The starting design is an 85-residue helical minibinder that lies against its target, the putative L,D-transpeptidase in ATP synthase subunits region ORF 5, mainly through its first two helices. Every structure and binding effect described here is a computational prediction, not a measurement.

Target sequence: MTDTLNRRAAMALGLASAAGAALATPALSQDAAPATVRNNVSGFQMHAWRDHFDSLGKPMLVADTFSRALHYWNAEGGDHRIFPTSVPISDDLTKRGYTEIVRKKEGPSWTPTPSQMARYPDWKPIGPGPDNPLGTHAMYLSWPAYIIHGTHDTRKIGRRSSDGCIGLYNEMIAELFQLCPVGTRVRVI

Starting design: QLVTESEFKSLRTMVKKGMSASKLLALLRSGFLTPSQKKQIAEDFLEEYRNGNIDFESEEGLSKEEVEEFLEELEEIIEEGEEAQ

Structure prediction before any mutation:
């Protein structure tokens, strides 16, 4: 039950399995999945806050939708923490760029968007609790309907999901909630 | 270039929460970890695997050979970490 090293790429590399990541490169091999496989088998990406922000003074978040990780730095830049996330299901639906946290709510309520209600007319607002798709905490971005939140469905963490938001384990969004005041800078990439 | 303590703690948590095998290998090959840290990450993953807690990406399927090759690579990484101590 391991993400595969594509046999084709692994067999091409001869040292200490260091070549395992390259296993996925042959030839790429014309199955239609190379881009999807690359996203699912894409390597770990380490970020530095200086690559994304030009000054200190506020906490910083980078939501990396390709590696499915959220990076946090404190206002001084020295406390770097990394959290696994869910991300939007397709790149076409992913908003990218600079934004900020403008509102926070412990025990959030959830309301379907008009688009969601048109597609799923049975969907209704849900109060706080185990049925709420936002989990235990929500941090709202300056972009309408874009939220960094918890989840009660942890199967999505580390994967793309059908909602257009960034989801974390509840214990992790709770940690971030304490670290990230309104005004925290965010880059979604 | 090497991870800080807080970064390393975060990475261990990500592994225990079900990091994919490909992402794990990319991390282990990244140059951000000492041999001892690589050993610890690999051991964390193997423990979660043995306990049935690792959610490998099954949509593409892994052959038995691919799983065996992956586990062998982790064992090699552990041996290298032991030798570096």
């Amino acid at each position: 039950m391991t993400d595969t090293l594509n046999r084709r790429a692994a067999m091409a590399l001869g040292l200490a399995s260091a070549a395992g990541a390259a296993l996925a490169t042959p030839a790429l091999s014309q199955d239609a999945a190379p881009a999807t496989v690359r996203n699912n088998v894409s390597g770990f990406q380490m970020h530095a806050w200086r690559d994304h922000f030009d000054s200190l003074g506020k906490p910083m978040l980078v939501a990396d939708t390709f590696s499915r990780a959220l990076h946090y730095w404190n206002a001084e830049g020295g406390d770097h923490r990394i959290f696994p996330t869910s991300v939007p299901i397709s790149d076409d639906l992913t908003k990218r760029g600079y934004t900020e946290i403008v509102r926070k709510k412990e025990g959030p309520s959830w309301t379907p968007t008009p688009s969601q209600m048109a597609r799923y007319p049975d969907w209704k607002p849900i109060g706080p609790g185990p049925d709420n798709p936002l989990g235990t905490h929500a941090m709202y971005l300056s972009w309408p309907a874009y939220i960094i939140h918890g989840t009660h469905d942890t199967r999505k963490i580390g994967r793309r999901s059908s909602d257009g938001c960034i989801g974390l384990y509840n214990e992790m969004i709770a940690e971030l909630f304490q670290l990230c005041p309104v005004g925290t800078r965010v880059r979604v990439i | 270039q090497l991870v800080t303590e807080s970064e390393f703690k975060s990475l261990r948590t990500m592994v225990k929460k079900g990091m994919s095998a490909s992402k794990l290998l990319a991390l282990l090959r990244s140059g951000f970890l000492t041999p001892s840290q690589k050993k610890q990450i690999a051991e964390d993953f193997l423990e979660e695997y043995r306990n049935g807690n690792i959610d490998f990406e099954s949509e593409e399927g892994l052959s038995k050979e691919e799983v065996e090759e992956f586990l062998e690579e982790l064992e090699e990484i552990i041996e290298e970490g032991e030798e570096a101590q």

In binder helix 1, Ser6, Glu7, Ser10 and Met14 follow the target strand from His80 to Pro84, while Lys17 reaches target Tyr169, Glu171 and Met172. Binder Leu11, Lys23, Ala26, Leu27 and Phe32 gather around Phe44 in a target loop. Each mutant is made from, and compared with, the best design so far, called the parent.

## Mutant 1

Q: What does Thr13Phe + Glu80Asp do?

A: It scores below the parent and is dropped. In helix 1, Thr13 only grazes target Met172, whereas Phe13 rests against it and binder Lys17 loses its contact there. The ring may displace a useful neighbor, but its effect cannot be separated from that of Glu80Asp, off the interface in helix 5.

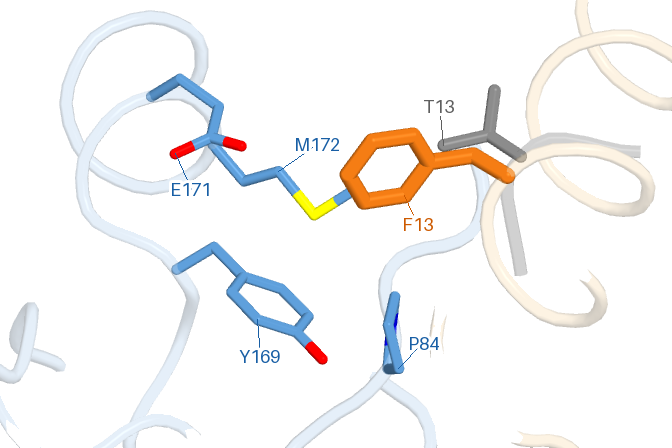
Thr13Phe is shown with the old side chain gray, the new one orange, and target Pro84, Tyr169, Glu171 and Met172 blue. Each close-up shows one of several predicted models, with close polar atoms joined by dashes; a bond that most other predictions lack is treated as absent in the text.

## Mutant 2

Q: How does Ser6Lys fare?

A: It is predicted to weaken binding, so Ser6 stays. Serine hydrogen-bonds to the backbone of target His80. Lysine trades that for a salt bridge with target Asp79 and brings its charge near target Arg81. The lost bond and the repulsion probably outweigh the gain.

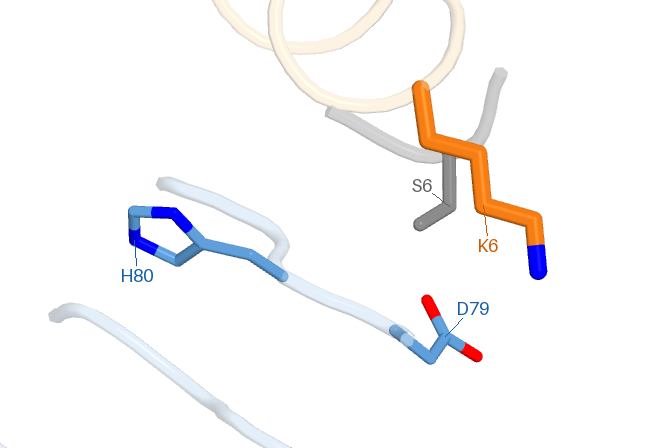
Ser6Lys is shown beside target Asp79 and His80.

## Mutant 3

Q: What follows from Ala26Ser in helix 2?

A: It is predicted to strengthen binding and becomes the parent. Alanine sits against target Gly43 and Phe44. Serine keeps the Gly43 contact and hydrogen-bonds to the Phe44 backbone, suggesting that a small polar group suits the exposed main chain of this loop.

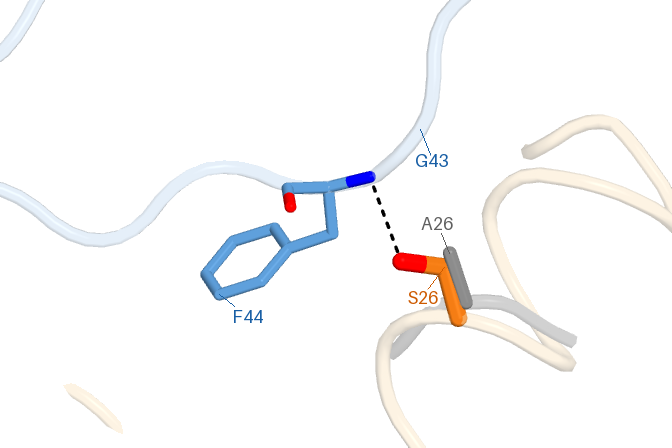
Ala26Ser appears with target Gly43 and Phe44.

## Mutant 4

Q: What is the effect of Lys64Gly?

A: The score is essentially unchanged, and the parent stands. Neither residue at this helix 5 position keeps in contact with the target.

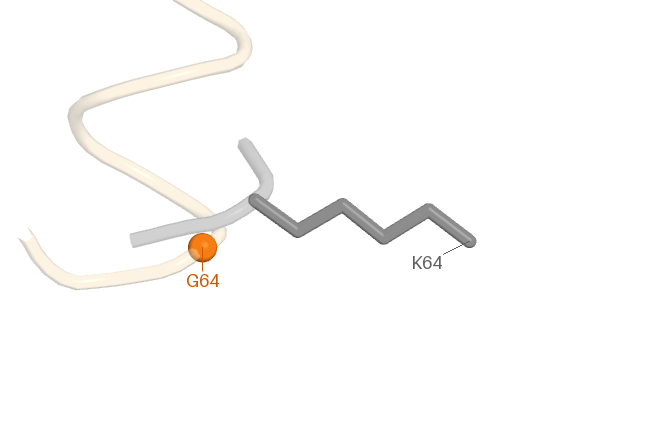
Lys64Gly is shown with no target residue near enough to draw.

## Mutant 5

Q: How does Glu7Ser compare?

A: It is inferior by the score and is set aside. Glu7 lies against target His80 and hydrogen-bonds to it. Serine still touches His80, but its bond runs backbone to backbone. The longer, acidic side chain seems the better partner, even though binder Leu11 now reaches target Ile82.

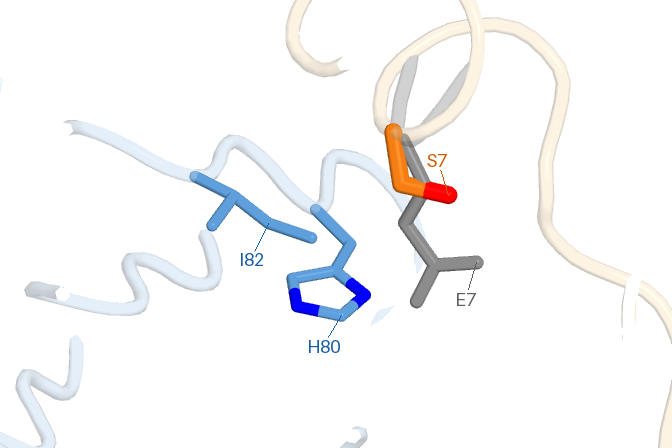
Glu7Ser is drawn near target His80 and Ile82, with the old binder laid onto the new pose.

## Mutant 6

Q: What happens with Ser10Ile?

A: It scores far below the parent and is discarded. Ser10 nestles against target Arg81 and Ile82 and hydrogen-bonds to the Ile82 backbone. The mutant cannot be placed reliably, so its contacts are unknown. Plausibly, a branched side chain with no hydroxyl both loses the bond and crowds the strand.

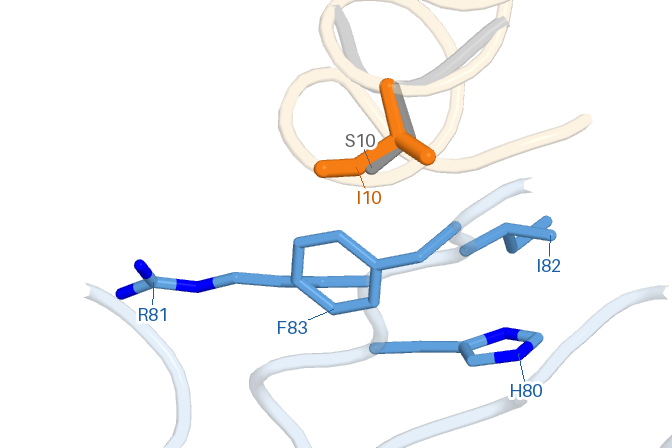
Ser10Ile is laid onto the parent's pose beside target His80, Arg81, Ile82 and Phe83.

## Mutant 7

Q: Where does Ser58Glu land?

A: It scores about level with the parent and is not kept. Neither residue at this helix 4 position holds onto the target. The binder resettles, with its Lys23 against target Ser67 and its Glu59 in a salt bridge with target Arg68, to no evident benefit.

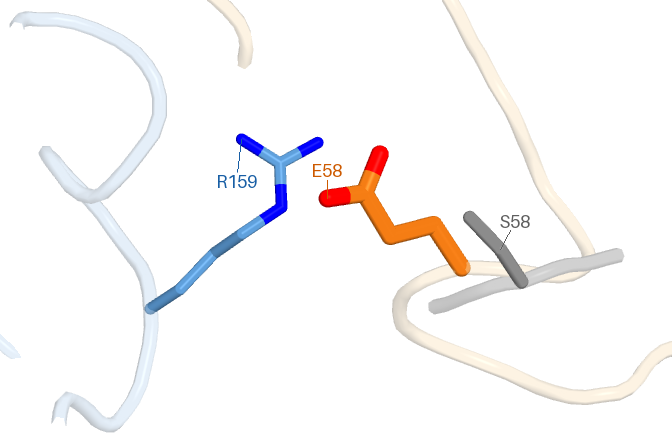
Ser58Glu is shown with target Arg159, the old binder superimposed on the new pose.

## Mutant 8

Q: What comes of Met14Phe + Gly61Glu?

A: The pair is predicted to boost binding, and both mutations carry forward. Met14 touches target Ile82 and Pro84, while Phe14 also covers Ala69 and Phe83, a nonpolar patch that probably suits a broad ring. Glu61, in a binder loop, just brushes target Arg38.

Elsewhere, binder Leu11 gains contact with target Ile82 as binder Ser10 loosens against it, and binder Lys23 and Glu60 gain hydrogen bonds to target Ser42 and Arg38, respectively. Neither mutation can take sole credit.

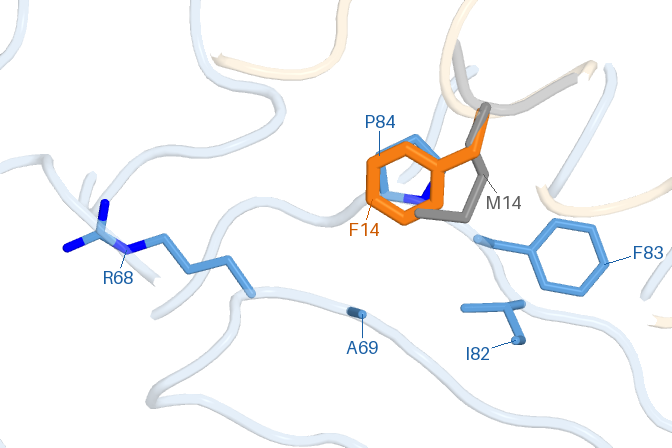
Met14Phe appears among target Ala69, Ile82, Phe83 and Pro84, with the old binder laid onto the new pose.

## Mutant 9

Q: What does Glu59Asp do in helix 4?

A: It is predicted to be tolerated, without gain, so Glu59 remains. Either acid forms a salt bridge with target Arg159. The backbone bond from binder Glu60 to target Arg38 disappears at no apparent cost.

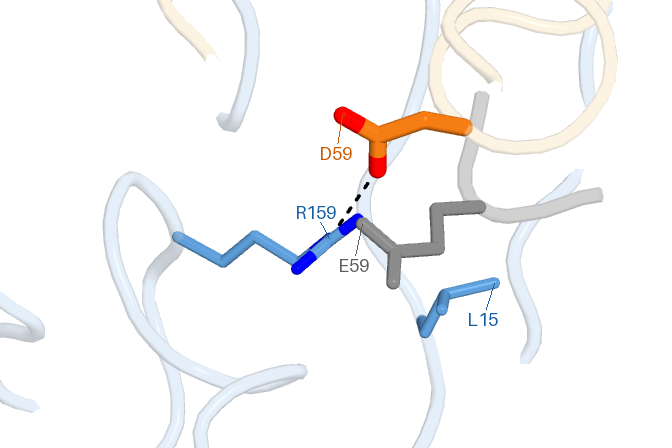
Glu59Asp is drawn with target Leu15 and Arg159.

## Mutant 10

Q: How does Leu25Ile + Ser26Trp fare?

A: This helix 2 pair is predicted to diminish binding and is dropped. Ile25 newly touches target Leu13. Trp26 lies against target Gly43 and Phe44 but lacks serine's bond to the Phe44 backbone. Among other rearrangements, binder Lys23 loses its backbone bond to target Ser42, and binder Phe32 leaves target Phe44. Bulk at position 26 is a plausible cause, though it is not tested alone.

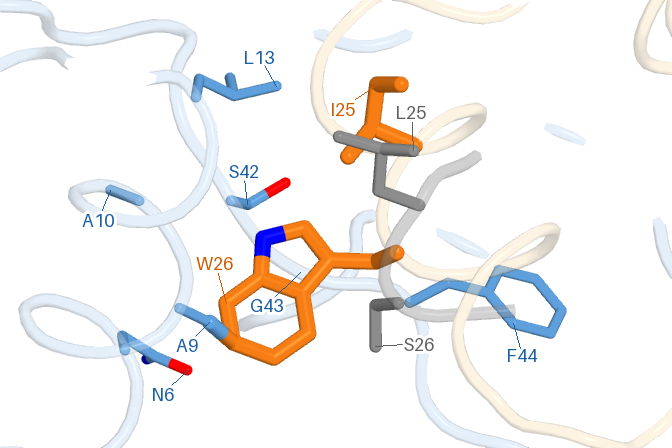
Leu25Ile + Ser26Trp is shown with target residues including Leu13, Ser42, Gly43 and Phe44.

## Mutant 11

Q: What is the result of Lys23Gln, also in helix 2?

A: Superior by the score, it becomes the parent. Glutamine keeps lysine's contact with target Phe44 and its bond to the target Ser67 backbone, gives up bonding to target Ser42, and settles against target Gly43. Binder Ser26 and Phe32 no longer press on Phe44. A shorter, neutral side chain may fit this loop better, but the contacts do not clearly explain the gain.

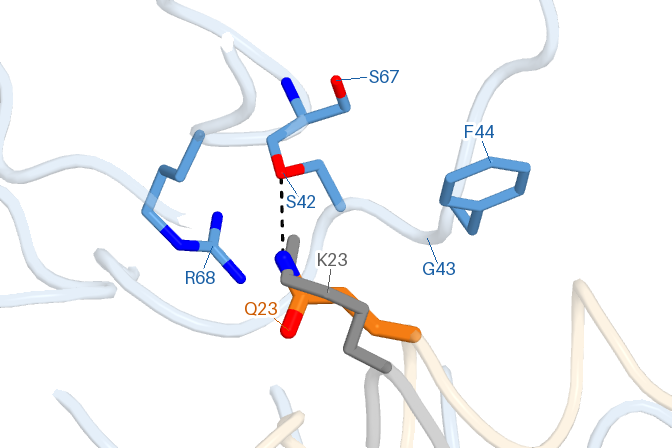
Lys23Gln appears beside target Ser42, Gly43, Phe44, Ser67 and Arg68.

## Mutant 12

Q: What happens with Leu11Trp + Phe70Tyr?

A: The combination is predicted to be damaging, and the parent stays. Trp11 retains leucine's contacts with target Phe44 and Ile82 and adds Met46. Binder Ser30 and Phe32 meet target Phe44, but binder Ser26 loses both its Gly43 contact and its bond to the target backbone. The large ring may push helix 2 out of position, although Phe70Tyr, off the interface in helix 5, could also contribute.

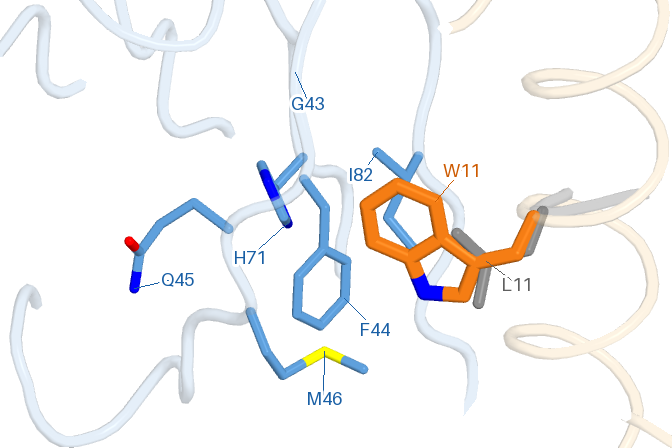
Leu11Trp is drawn with target Phe44, Met46 and Ile82, the old binder superimposed on the new pose.

## Mutant 13

Q: How does Glu59Asp behave in the present parent?

A: Again the score hardly moves, and Glu59 is retained. This time aspartate only skims target Asn40 and Arg159, which suggests that glutamate's salt bridge to Arg159 contributes little.

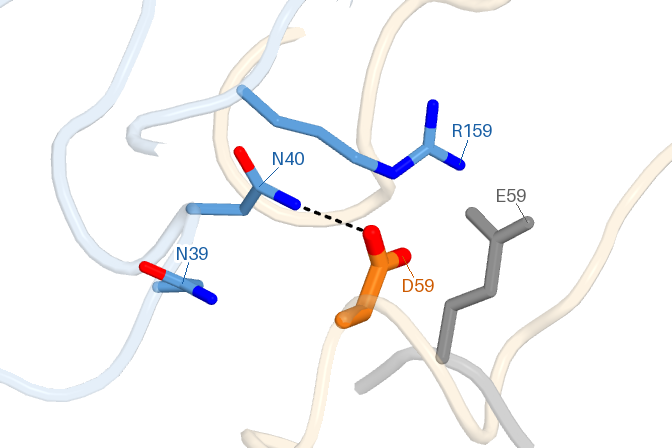
Glu59Asp is shown near target Asn39, Asn40 and Arg159.

## Mutant 14

Q: What follows from Lys17Trp?

A: The mutant scores below the parent and is not kept. Both residues lie against target Tyr169 and Met172 and bond to Tyr169 through their own backbone. Tryptophan also touches target Glu171 but cannot replace lysine's salt bridge to it, so the charge probably matters.

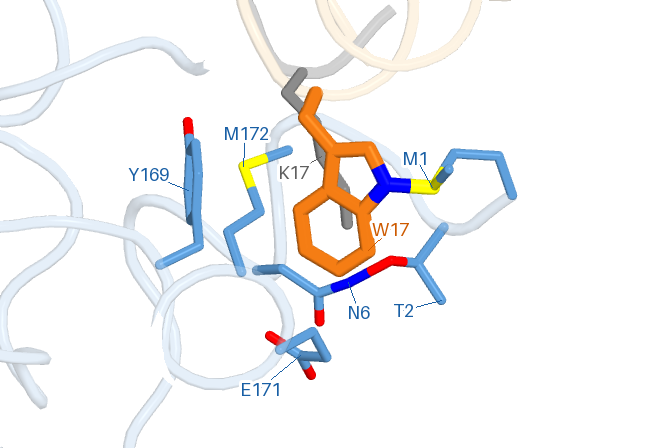
Lys17Trp appears with target residues including Tyr169, Glu171 and Met172.

## Mutant 15

Q: What is the effect of Phe32Tyr?

A: It is predicted to be tolerated but no better, so the parent stands. Either ring in this binder loop leans on target Met46, and the added hydroxyl finds no target partner.

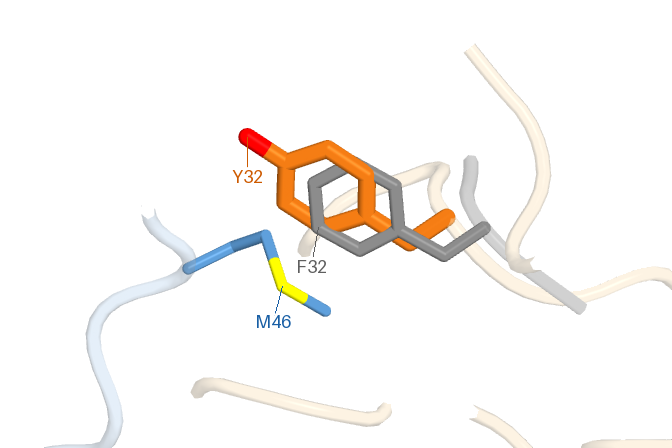
Phe32Tyr is shown beside target Met46.

## Mutant 16

Q: How does Phe14Val compare?

A: It is predicted to weaken binding and is set aside. Valine still touches target Ile82, Phe83 and Pro84 but no longer reaches Ala69, and probably underfills the patch. New contacts from binder Glu7 to target Met46 and binder Met19 to target Phe44 do not compensate.

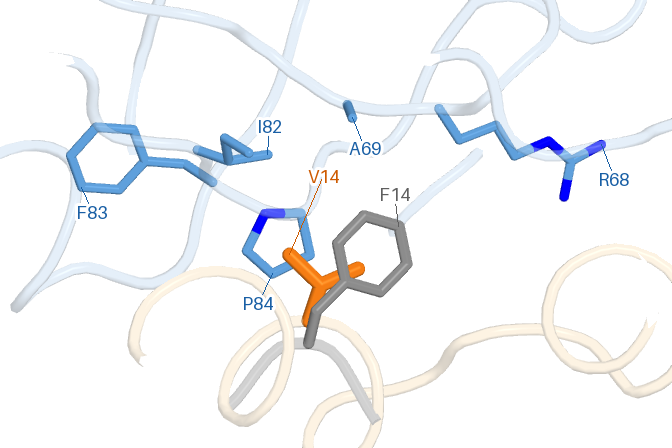
Phe14Val is drawn among target Arg68, Ala69, Ile82, Phe83 and Pro84.

## Mutant 17

Q: What does Phe14His do?

A: It is far inferior by the score, so Phe14 stays. Of phenylalanine's target partners, histidine keeps only Pro84. Since the smaller but nonpolar valine loses less, the patch appears to need hydrophobic surface more than a ring as such.

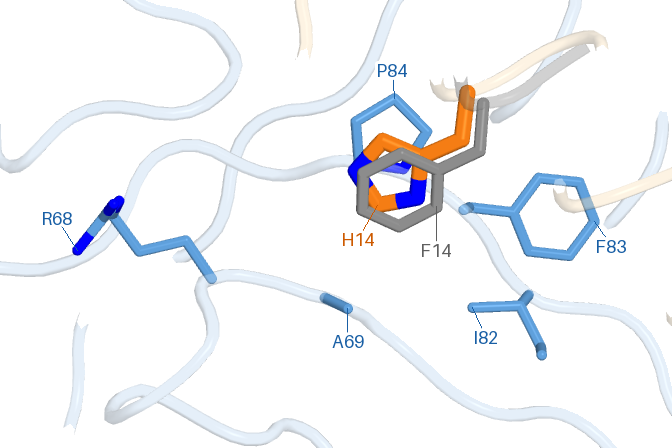
Phe14His is shown with target Arg68, Ala69, Ile82, Phe83 and Pro84.

## The resulting design

The best design carries Met14Phe + Lys23Gln + Ala26Ser + Gly61Glu. It scores far above the start, and its interface is predicted with confidence.

Final sequence: QLVTESEFKSLRTFVKKGMSASQLLSLLRSGFLTPSQKKQIAEDFLEEYRNGNIDFESEEELSKEEVEEFLEELEEIIEEGEEAQ

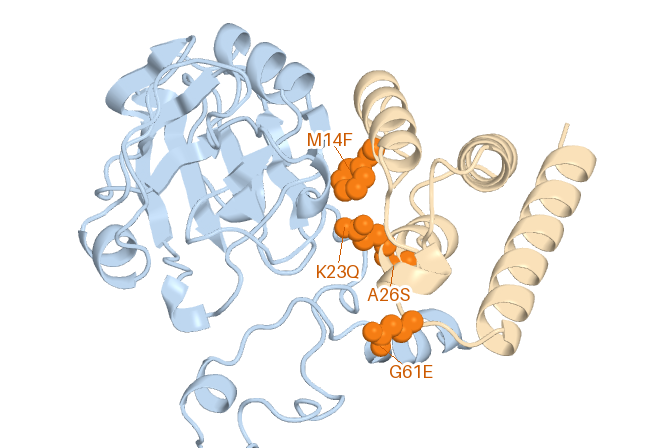
The final complex shows the target in pale blue, the binder in pale orange, and side chains that differ from the start as orange spheres.

Along the target strand, the predictions favor serines at binder positions 6 and 10, bonded to the backbone of target His80 and Ile82, with binder Glu7 beside His80. They favor a large nonpolar residue at position 14 to span target Ala69, Ile82, Phe83 and Pro84, and lysine at 17 opposite target Glu171.

Around target Phe44, they favor binder Gln23 and Ser26, neutral polar residues that bond to the target backbone, as binder Ser22 also does. Binder Leu11 and Leu27 supply nonpolar contact there, and either phenylalanine or tyrosine at 32 covers target Met46. The mutations tried at binder positions 58, 59 and 64 matter little.

The predictions argue most strongly against isoleucine at 10 and histidine at 14. They also disfavor shrinking 7 or 14, placing lysine at 6 near target Arg81, and losing the charge at 17. Tryptophan at 11 or 26 looks unfavorable too, though each is seen only alongside another mutation.